Biochemist: A phenylalanine sits in a loop at this site, an aromatic ring among mostly helical surroundings. It belongs to an HPt (histidine-containing phosphotransfer) domain-containing protein from Electrothrix.

The target sequence is: MSEKLPRSLPCLDIQAGIKQLEGNKDLYIKLLKKFAECNHDLAKKITDNLANNEEKKARIQAHSTKGVSGSLGATELYLASAALEIAITQGKTENALQDFATILKTVLRSIAALLHDLEDNDPAPTTEKDVDLDILLPLLEKLDAYLRVGDFNALGCYVNLQKIVRNTVVTEEVNTWEAYINRFEYKQVAEKLAMLQIRLRNRTF

The starting design, an 81-residue minibinder, is: NEEEEEETLERMMENIKKQLKYVRKKKKDDDDDRERAIRRILRRARIELIPFMILNPIDAEVAEKANKRYEELIREVRRRR

In silico complex, binder last:
């Protein structure tokens, strides 16, 4: 299934962000959603850390935001984060923090707009669909191969798998693997995957 | 909690080392192919720091440690050239 994404939104270069993830659109969308969920109050947290003389924590937050925003295609937030990191070490933070907060708010609004638009074009399923083994089995084999050697492409492969099995009899089982993959517990996922492969080949659900 | 975040970081670093060990063993007879595969692994690991920091709510100090450990890994690989 292919979706048309806009090339950009305010302060968010979507095409560049997807390119940083080697073209994995589904992973990009998942990471944007999680970024927004985890960072909606980040400007306040940095402000509070500076007010409490926790300058090292504030600097690390700015530094981490710089790394993440550059990789997600948020170039303006990258630059504001870099400027804020420098401003914290220099002790002159007010303007840099205000700029950071303004740009962060714009990025979060762009993420919210993108996610809302995608939900409108992918409505909630009304009926459970059949499992397509011709698609599912090769994808499971691909994921297994990544898990065995510790290849980080396992995450992107899992996100694609999660989308493929949505609204099928295996949805909930596959969803339980997410926490393990996010924590790099690949052996446990490989064991669960092998059990599912056996059941699918024996036509047992 | 900070202990769970440290364990996740350690598993990430172990996976990088596992991939490097695998490539060094499997491509020991072709220096150029081995070097390309090592660069690919390190580039992928840098990209995976982003999902790690987003998908695992981590303390700011753990995030700093993760970045420093990645930079040390890069320097170590470059010294072996």
């Amino acid at each position: 299934m292919s979706e048309k994404l806009p090339r950009s939104l305010p302060c968010l270069d979507i095409q560049a962000g997807i390119k940083q993830l080697e073209g994995n659109k589904d992973l990009y969308i998942k990471l944007l959603k999680k970024f927004a969920e985890c960072n909606h109050d980040l400007a306040k947290k940095i402000t509070d850390n500076l007010a409490n003389n926790e300058e090292k924590k504030a600097r690390i937050q700015a530094h981490s935001t710089k790394g993440v925003s550059g990789s997600l295609g948020a170039t303006e937030l990258y630059l504001a984060s870099a400027a804020l990191e420098i401003a914290i070490t220099q002790g002159k933070t007010e303007n840099a923090l205000q700029d950071f907060a303004t740009i962060l708010k714009t990025v979060l609004r762009s993420i919210a707009a993108l996610l809302h638009d995608l939900e409108d074009n992918d409505p909630a399923p009304t009926t459970e669909k059949d499992v397509d083994l011709d698609i599912l089995l090769p994808l499971l084999e691909k994921l297994d191969a990544y898990l065995r050697v510790g290849d980080f492409n396992a995450l992107g492969c899992y996100v694609n798998l999660q989308k493929i099995v949505r609204n099928t009899v295996v949805t909930e089982e596959v969803n339980t693997w997410e926490a393990y993959i996010n924590r790099f517990e690949y052996k446990q996922v490989a064991e669960k995957l092998a059990m599912l492969q056996i059941r699918l080949r024996n036509r047992t659900f | 909690n900070e202990e769970e975040e440290e364990e996740t970081l350690e598993r990430m670093m172990e996976n990088i080392k596992k991939q490097l060990k695998y490539v060094r063993k499997k491509k020991k007879d072709d220096d150029d192919d081995r070097e390309r595969a090592i660069r690919r692994i390190l580039r992928r690991a840098r990209i995976e720091l982003i999902p790690f920091m987003i998908l695992n709510p981590i303390d700011a100090e753990v995030a700093e440690k993760a970045n420093k450990r990645y930079e040390e890994l890069i320097r170590e690989v470059r010294r072996r050239r």

How do the two meet?

Structural biologist: The structures are computed, as is every rise or fall in binding, with no measurement to confirm them. Your phenylalanine is the target's F152, which binder helices 1 and 2 both touch. Helix 2 also lies against a hydrophobic patch around the target's L31 and V68, while helix 3 reaches its R59 and I60.

Biochemist: What does I50W do, in binder helix 2?

Structural biologist: It is expected to reduce affinity. I50 rests against the target's S71, and with tryptophan there the binder has no reliable placement. The indole is probably too bulky for a spot so near the target's helix.

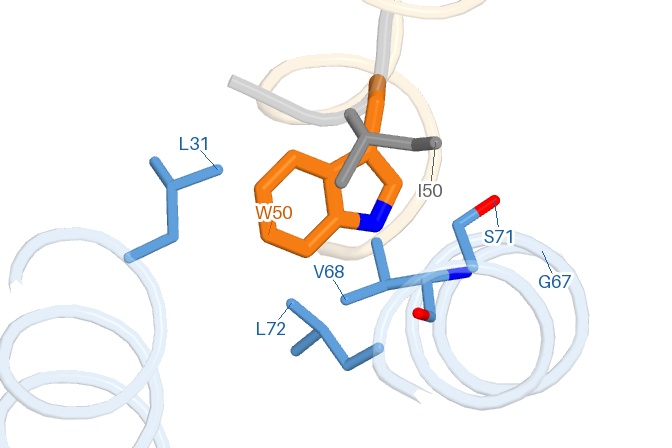
I50W is laid onto the earlier pose near the target's V68 and S71, with the old side chain gray, the new one orange and target residues blue. These views use one predicted model apiece and draw its polar contacts as dashes; some don't hold up in repeat predictions, and the text doesn't count them.

Biochemist: What about I16M in helix 1 together with N56T in the loop after helix 2?

Structural biologist: The modelled interaction gets weaker. Binder I16 touches the target's F152, and binder N56 hydrogen-bonds to the backbone of its N182. The mutant's pose is uncertain, so I can't describe new contacts or divide the blame between the swaps.

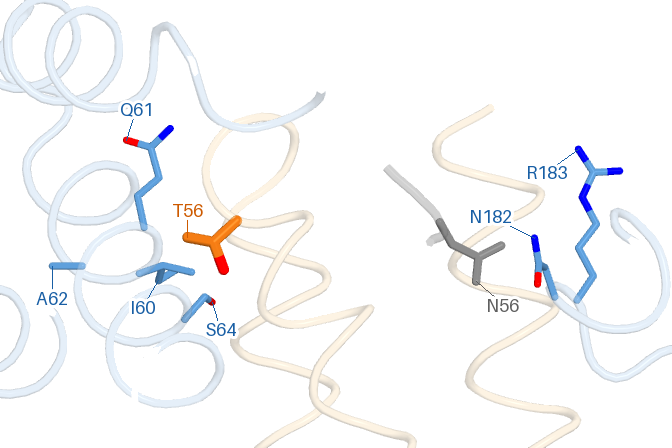
N56T is laid onto the earlier pose, with target residues including N182 and R183.

Biochemist: And N56D alone?

Structural biologist: That scores below the starting design, again without a trustworthy pose. Aspartate has nearly the shape of asparagine, but it carries a charge and lacks the amide's hydrogen donor. If N56 donates to the target's backbone at N182, aspartate could not replace it.

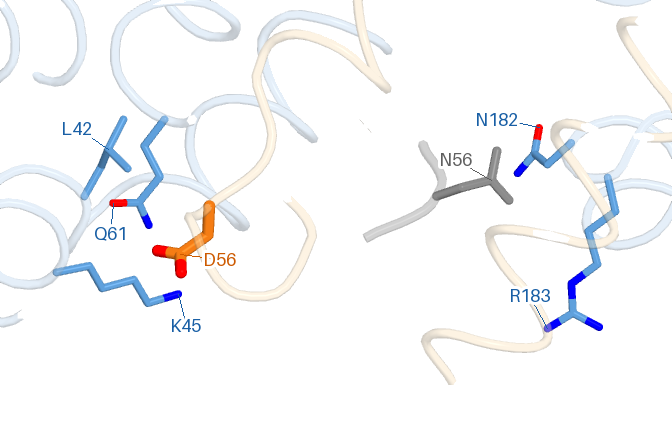
N56D is superimposed on the earlier pose, with target residues including N182 and R183.

Biochemist: How does M12F in helix 1 fare with A45M in helix 2?

Structural biologist: Predicted affinity stays about the same. The binder's F12 meets the target's F152 and F184, just as methionine does. M45 has no consistent contact where alanine touches F152, and binder M53 loses the target's V68. The larger side chains find no new partners, and neither is kept.

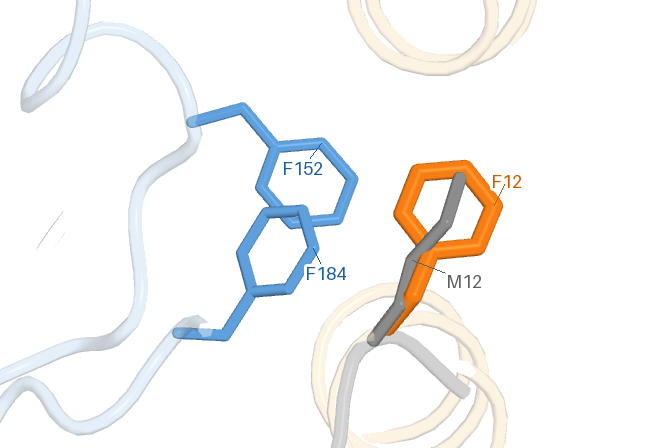
M12F is shown with the target's F152 and F184.

Biochemist: What if the only swap is A45F?

Structural biologist: It scores roughly level with the start, which remains the running best. The new ring touches the target's F152, as alanine does, while binder M53 again leaves the target's V68. A methyl group seems to be enough here.

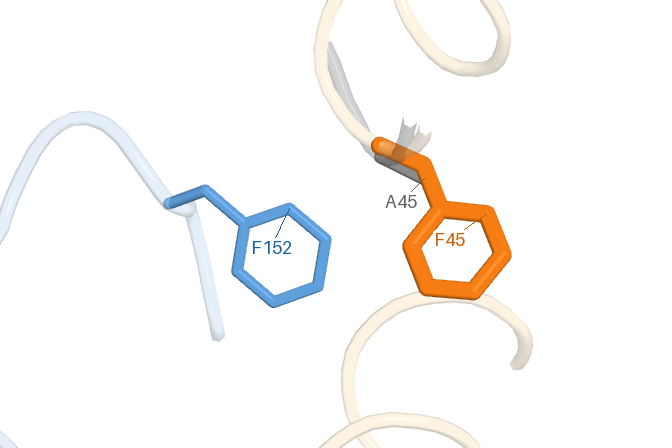
A45F is shown beside the target's F152.

Biochemist: What happens with E61A, in helix 3?

Structural biologist: The modelled interaction weakens. Binder E61 only grazes the target's K56 and I60, yet the mutant cannot be placed with confidence. Attraction to the lysine might matter, but such faint contacts don't really explain the result.

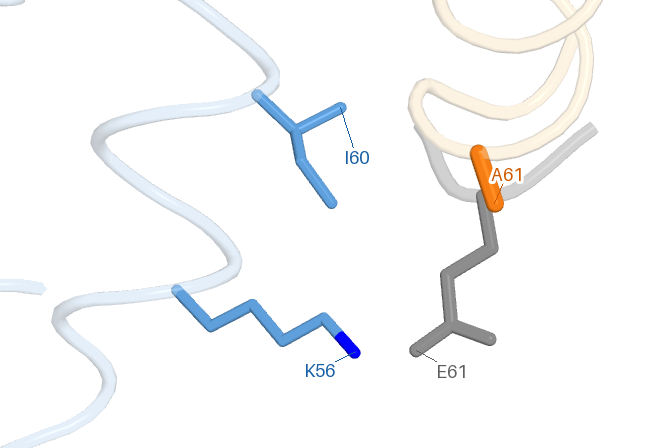
E61A is shown near the target's K56 and I60.

Biochemist: And N56K in the binder's loop?

Structural biologist: Lysine is expected to reduce affinity, so the starting design stays. No dependable pose remains to show a replacement for the bond to the target's N182. Lysine can donate hydrogen bonds, but it is long and charged, which suggests that a donor alone is insufficient.

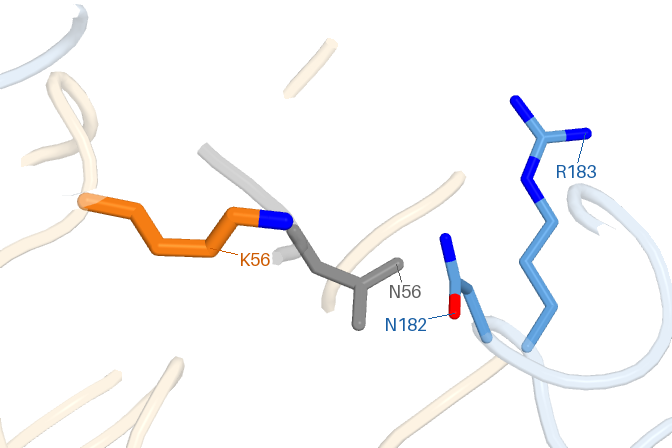
N56K is overlaid on the earlier pose beside the target's N182 and R183.

Biochemist: What do E48N and P51S do together in helix 2?

Structural biologist: The mutant scores far above the start and becomes the running best. Binder E48 touches the target's F152, whereas N48 reaches both F152 and F184. Binder P51 sits against the target's L31 and L155, while S51 only brushes those and L27. Elsewhere, binder R44 settles against the target's E22 and binder L55 against its K30, though binder R11 and M12 give up some packing.

A neutral amide may suit the aromatic rings better than a carboxylate, and removing proline may relax the helix. The swaps arrive together, so neither can claim the gain.

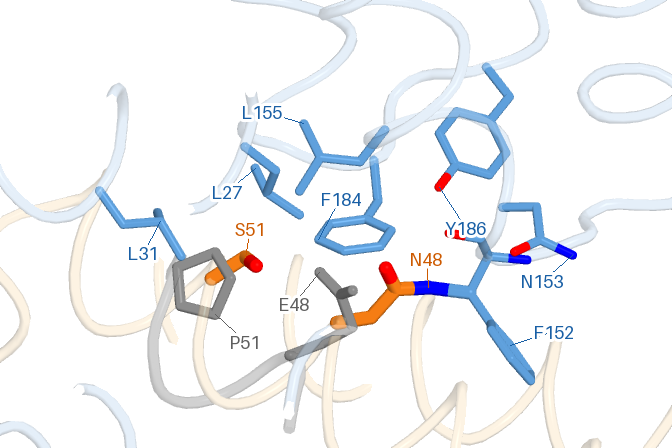
E48N and P51S are shown with target residues including L31, F152, L155 and F184.

Biochemist: On that background, what does R43Y do in helix 2?

Structural biologist: It is expected to reduce affinity. Binder R43 forms a salt bridge with the target's E22. Tyrosine lies against Q20 and E22 and hydrogen-bonds to the Q20 backbone, but it cannot pair charges. The binder also loses its N56 bond to the target's N182 and its F52 contact with F184, so the cost may extend beyond the salt bridge.

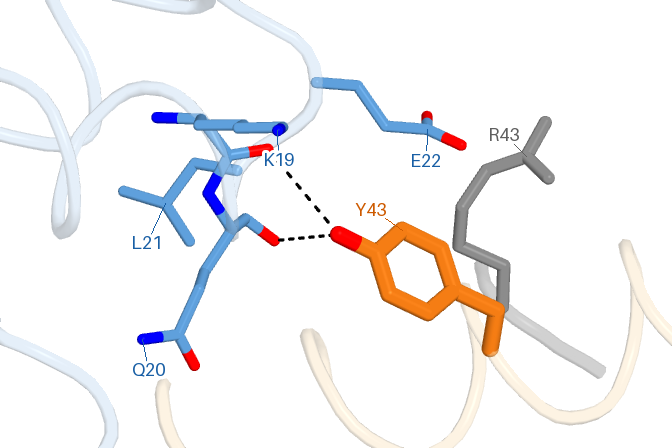
R43Y is shown with the target's Q20, L21 and E22.

Biochemist: How about S51D in helix 2 with E64Q in helix 3?

Structural biologist: The modelled interaction gets much weaker, and the pose becomes unreliable. In the running best, binder S51 skims the target's L27, L31 and L155, and binder E64 has no stable contact. A charge among leucines is a plausible culprit, though this pair doesn't isolate it.

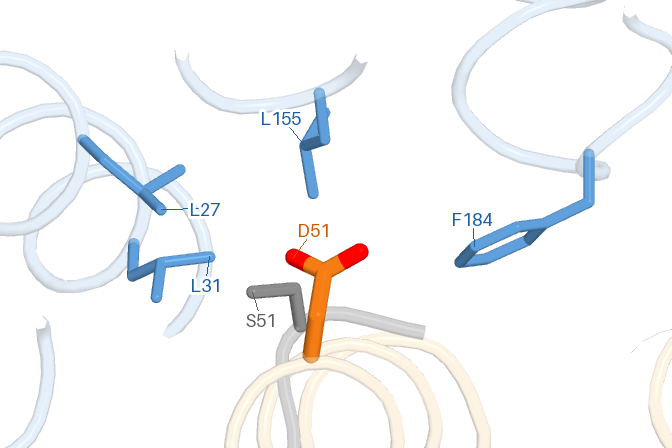
S51D is laid onto the earlier pose near the target's L27, L31 and L155.

Biochemist: What about R46S, in helix 2?

Structural biologist: This swap is expected to enhance affinity, and it is carried forward. Binder R46 just brushes the target's S71, and serine makes no lasting contact. The gains lie elsewhere: binder I16 meets the target's F152, binder N67 hydrogen-bonds to its S64, and binder E64 takes over from E61 in the salt bridge to its K56. Binder A60 loses the target's I60. Perhaps shedding a long, little-used side chain lets the helices settle differently.

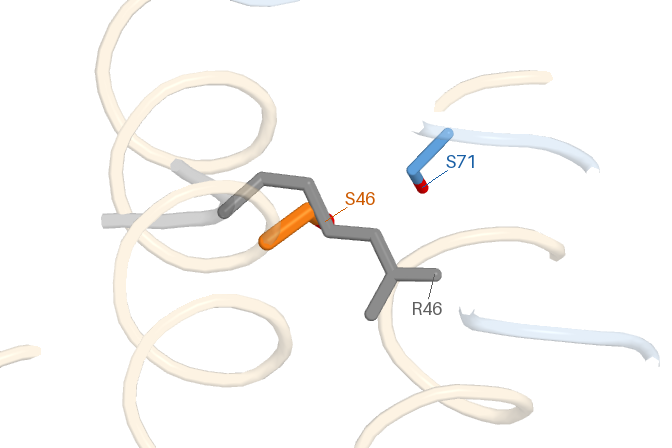
R46S is shown near the target's S71.

Biochemist: And I54L, further along that helix?

Structural biologist: It scores below the running best. Binder I54 nestles among the target's L31, K34, F35, V68 and L72, and leucine keeps L31, F35 and V68 but misses K34 and L72. The two side chains are the same size, so the position of the branch probably decides the fit.

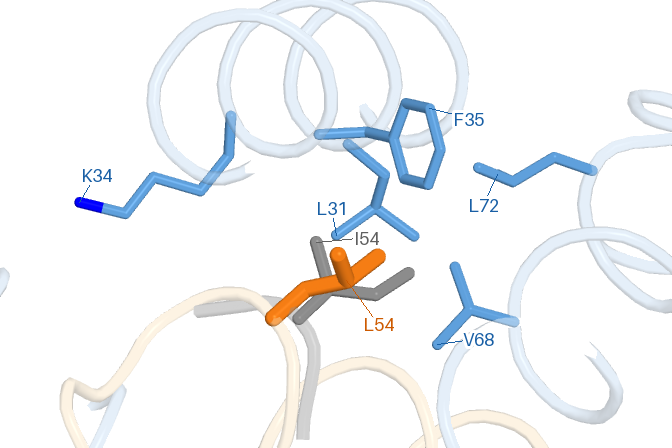
I54L is shown among the target's L31, K34, F35, V68 and L72.

Biochemist: What does F52Y do, also in helix 2?

Structural biologist: Predicted affinity falls sharply. Binder F52 lies against the target's F184, while tyrosine loses that ring and only grazes N182. Binder Q19 and R44 also lose their contacts with the target's F152. The added hydroxyl may lack room or a good partner, shifting the binder.

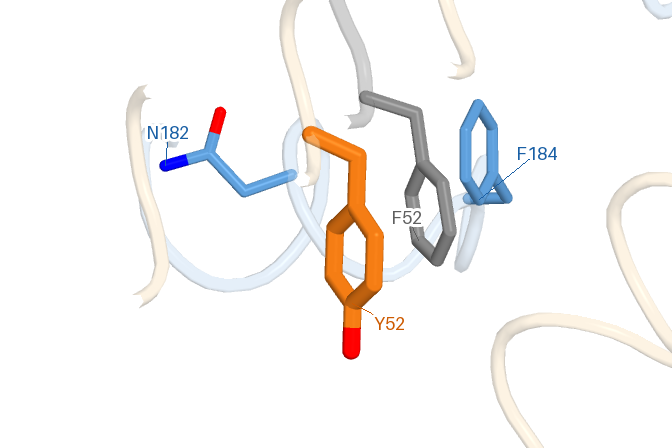
F52Y is shown with the target's N182 and F184.

Biochemist: What about N56Q in the loop?

Structural biologist: The modelled interaction becomes far weaker, with no credible pose in place of the one bonded to the target's N182. Glutamine keeps the amide but holds it a carbon further out. Taken with aspartate, lysine and the paired threonine swap, that suggests the position needs both asparagine's chemistry and its length.

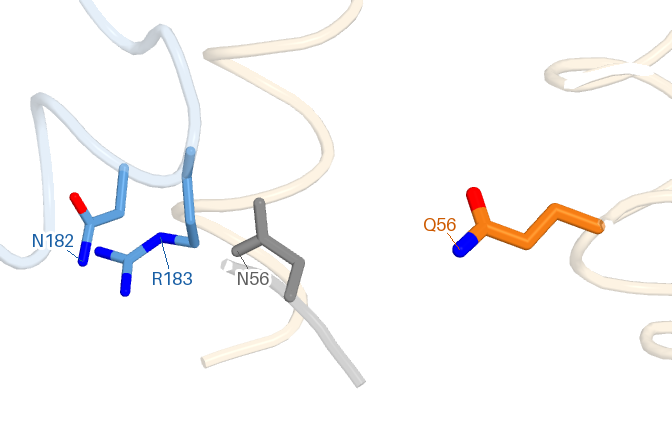
N56Q is placed on the earlier pose beside the target's N182 and R183.

Biochemist: How does R44Y fare in helix 2?

Structural biologist: It is expected to reduce affinity. Binder R44 lies along the target's E22 and F152 and forms a salt bridge with E22. Tyrosine still touches both but cannot make the bridge, and binder E71 loses the target's H63. As at binder position 43, a positive charge seems more useful than a ring.

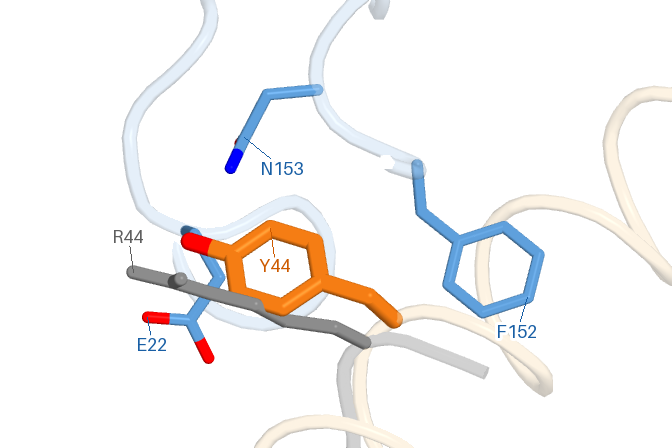
R44Y is shown with the target's E22, F152 and N153.

Biochemist: And A63Q, in helix 3?

Structural biologist: The modelled interaction gets stronger, making this the running best. Binder A63 hardly reaches the target's I60 and S64, whereas glutamine rests against both and hydrogen-bonds to S64. Its length probably spans a gap, with the amide suiting the serine's polarity. In helix 1, binder N15 gains contact with the target's F152, and binder Q19 bonds to the backbone of its V149.

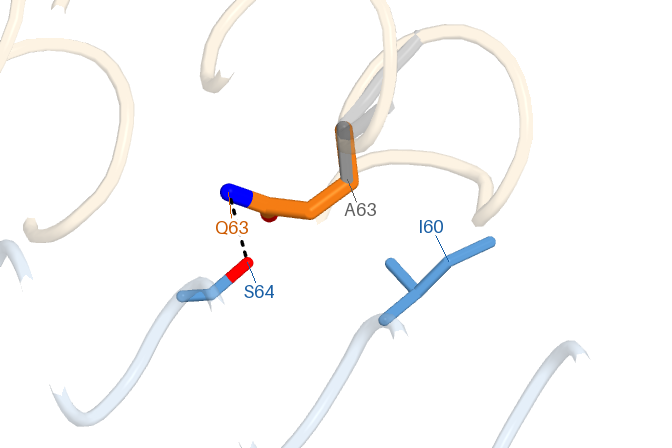
A63Q is shown with the target's I60 and S64.

Biochemist: What happens with N67R, a turn further on?

Structural biologist: That mutant scores far below the running best. Binder N67 sits against the target's H63 and S64 and hydrogen-bonds to S64, while arginine only skims them, perhaps because it is too long. In helix 1, binder R11 and N15 lose their bonds to the target's backbone, and R11 ends up near the like-charged R183 of the target.

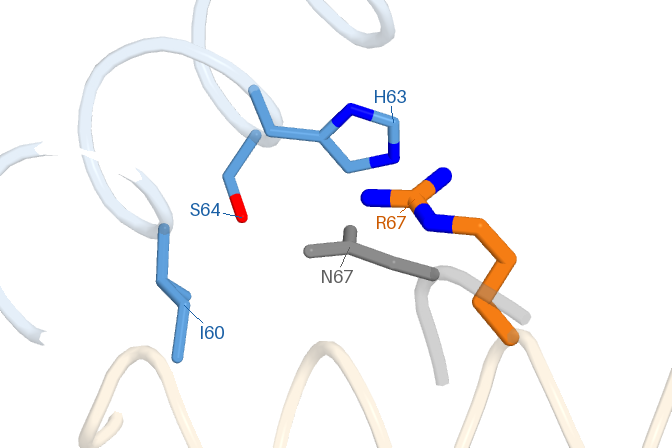
N67R is shown near the target's I60, H63 and S64.

Biochemist: What about I16L in helix 1 with E61L in helix 3?

Structural biologist: The pair is expected to reduce affinity greatly. Binder L16 touches the target's F152, as isoleucine does, and binder L61 grazes the target's K56 and I60, where glutamate has no steady partner. Those small changes explain little. Helix 1 loses the same backbone bonds as with N67R, which may matter more, but I can't assign that to either swap.

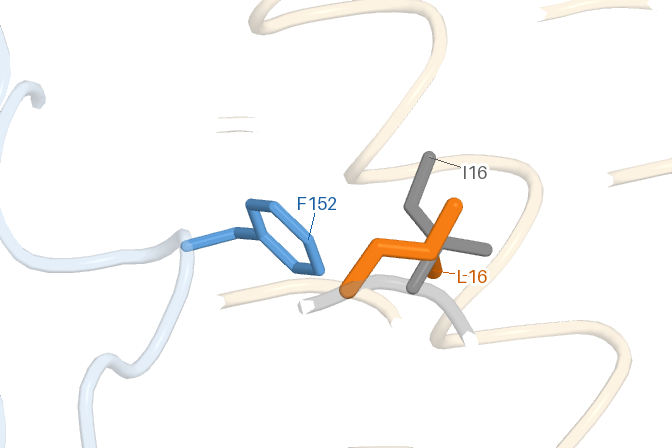
I16L is shown beside the target's F152.

Biochemist: Which design is best overall?

Structural biologist: The one carrying R46S, E48N, P51S and A63Q. It scores far above the start, and its interface is predicted with confidence.

Its sequence is: NEEEEEETLERMMENIKKQLKYVRKKKKDDDDDRERAIRRILRRASINLISFMILNPIDAEVQEKANKRYEELIREVRRRR

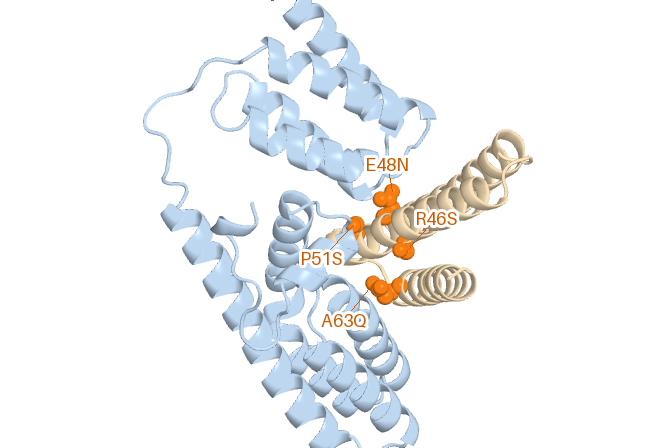
The final complex is shown with the target pale blue, the binder pale orange and the side chains that differ from the start as orange spheres.

Biochemist: So what does this target want from a binder?

Structural biologist: The predictions favor a closely fitted hydrophobic center, with binder I54 in the patch around the target's L31 and V68, I50 and L55 alongside, and F52 against the target's F184. Around the target's F152, they favor binder I16 and a small residue such as A45, plus N48, which bonds to the F152 backbone in the final model. That asparagine is supported only in combination with S51.

The polar contacts appear to need the right reach and charge. That means asparagine at binder position 56 for the target's N182 backbone, Q63 and N67 for its S64, and arginines at 43 and 44 for its E22. Binder R11, N15 and Q19 add bonds to the target's backbone, and serine is preferred to arginine at binder position 46.

On the binder, the predictions argue against great bulk at 50, altered branching at 54, a hydroxyl on the ring at 52, any tested replacement at 56, and arginine at 67. More tentatively, they discourage a negative charge at 51 and giving up the glutamate at 61.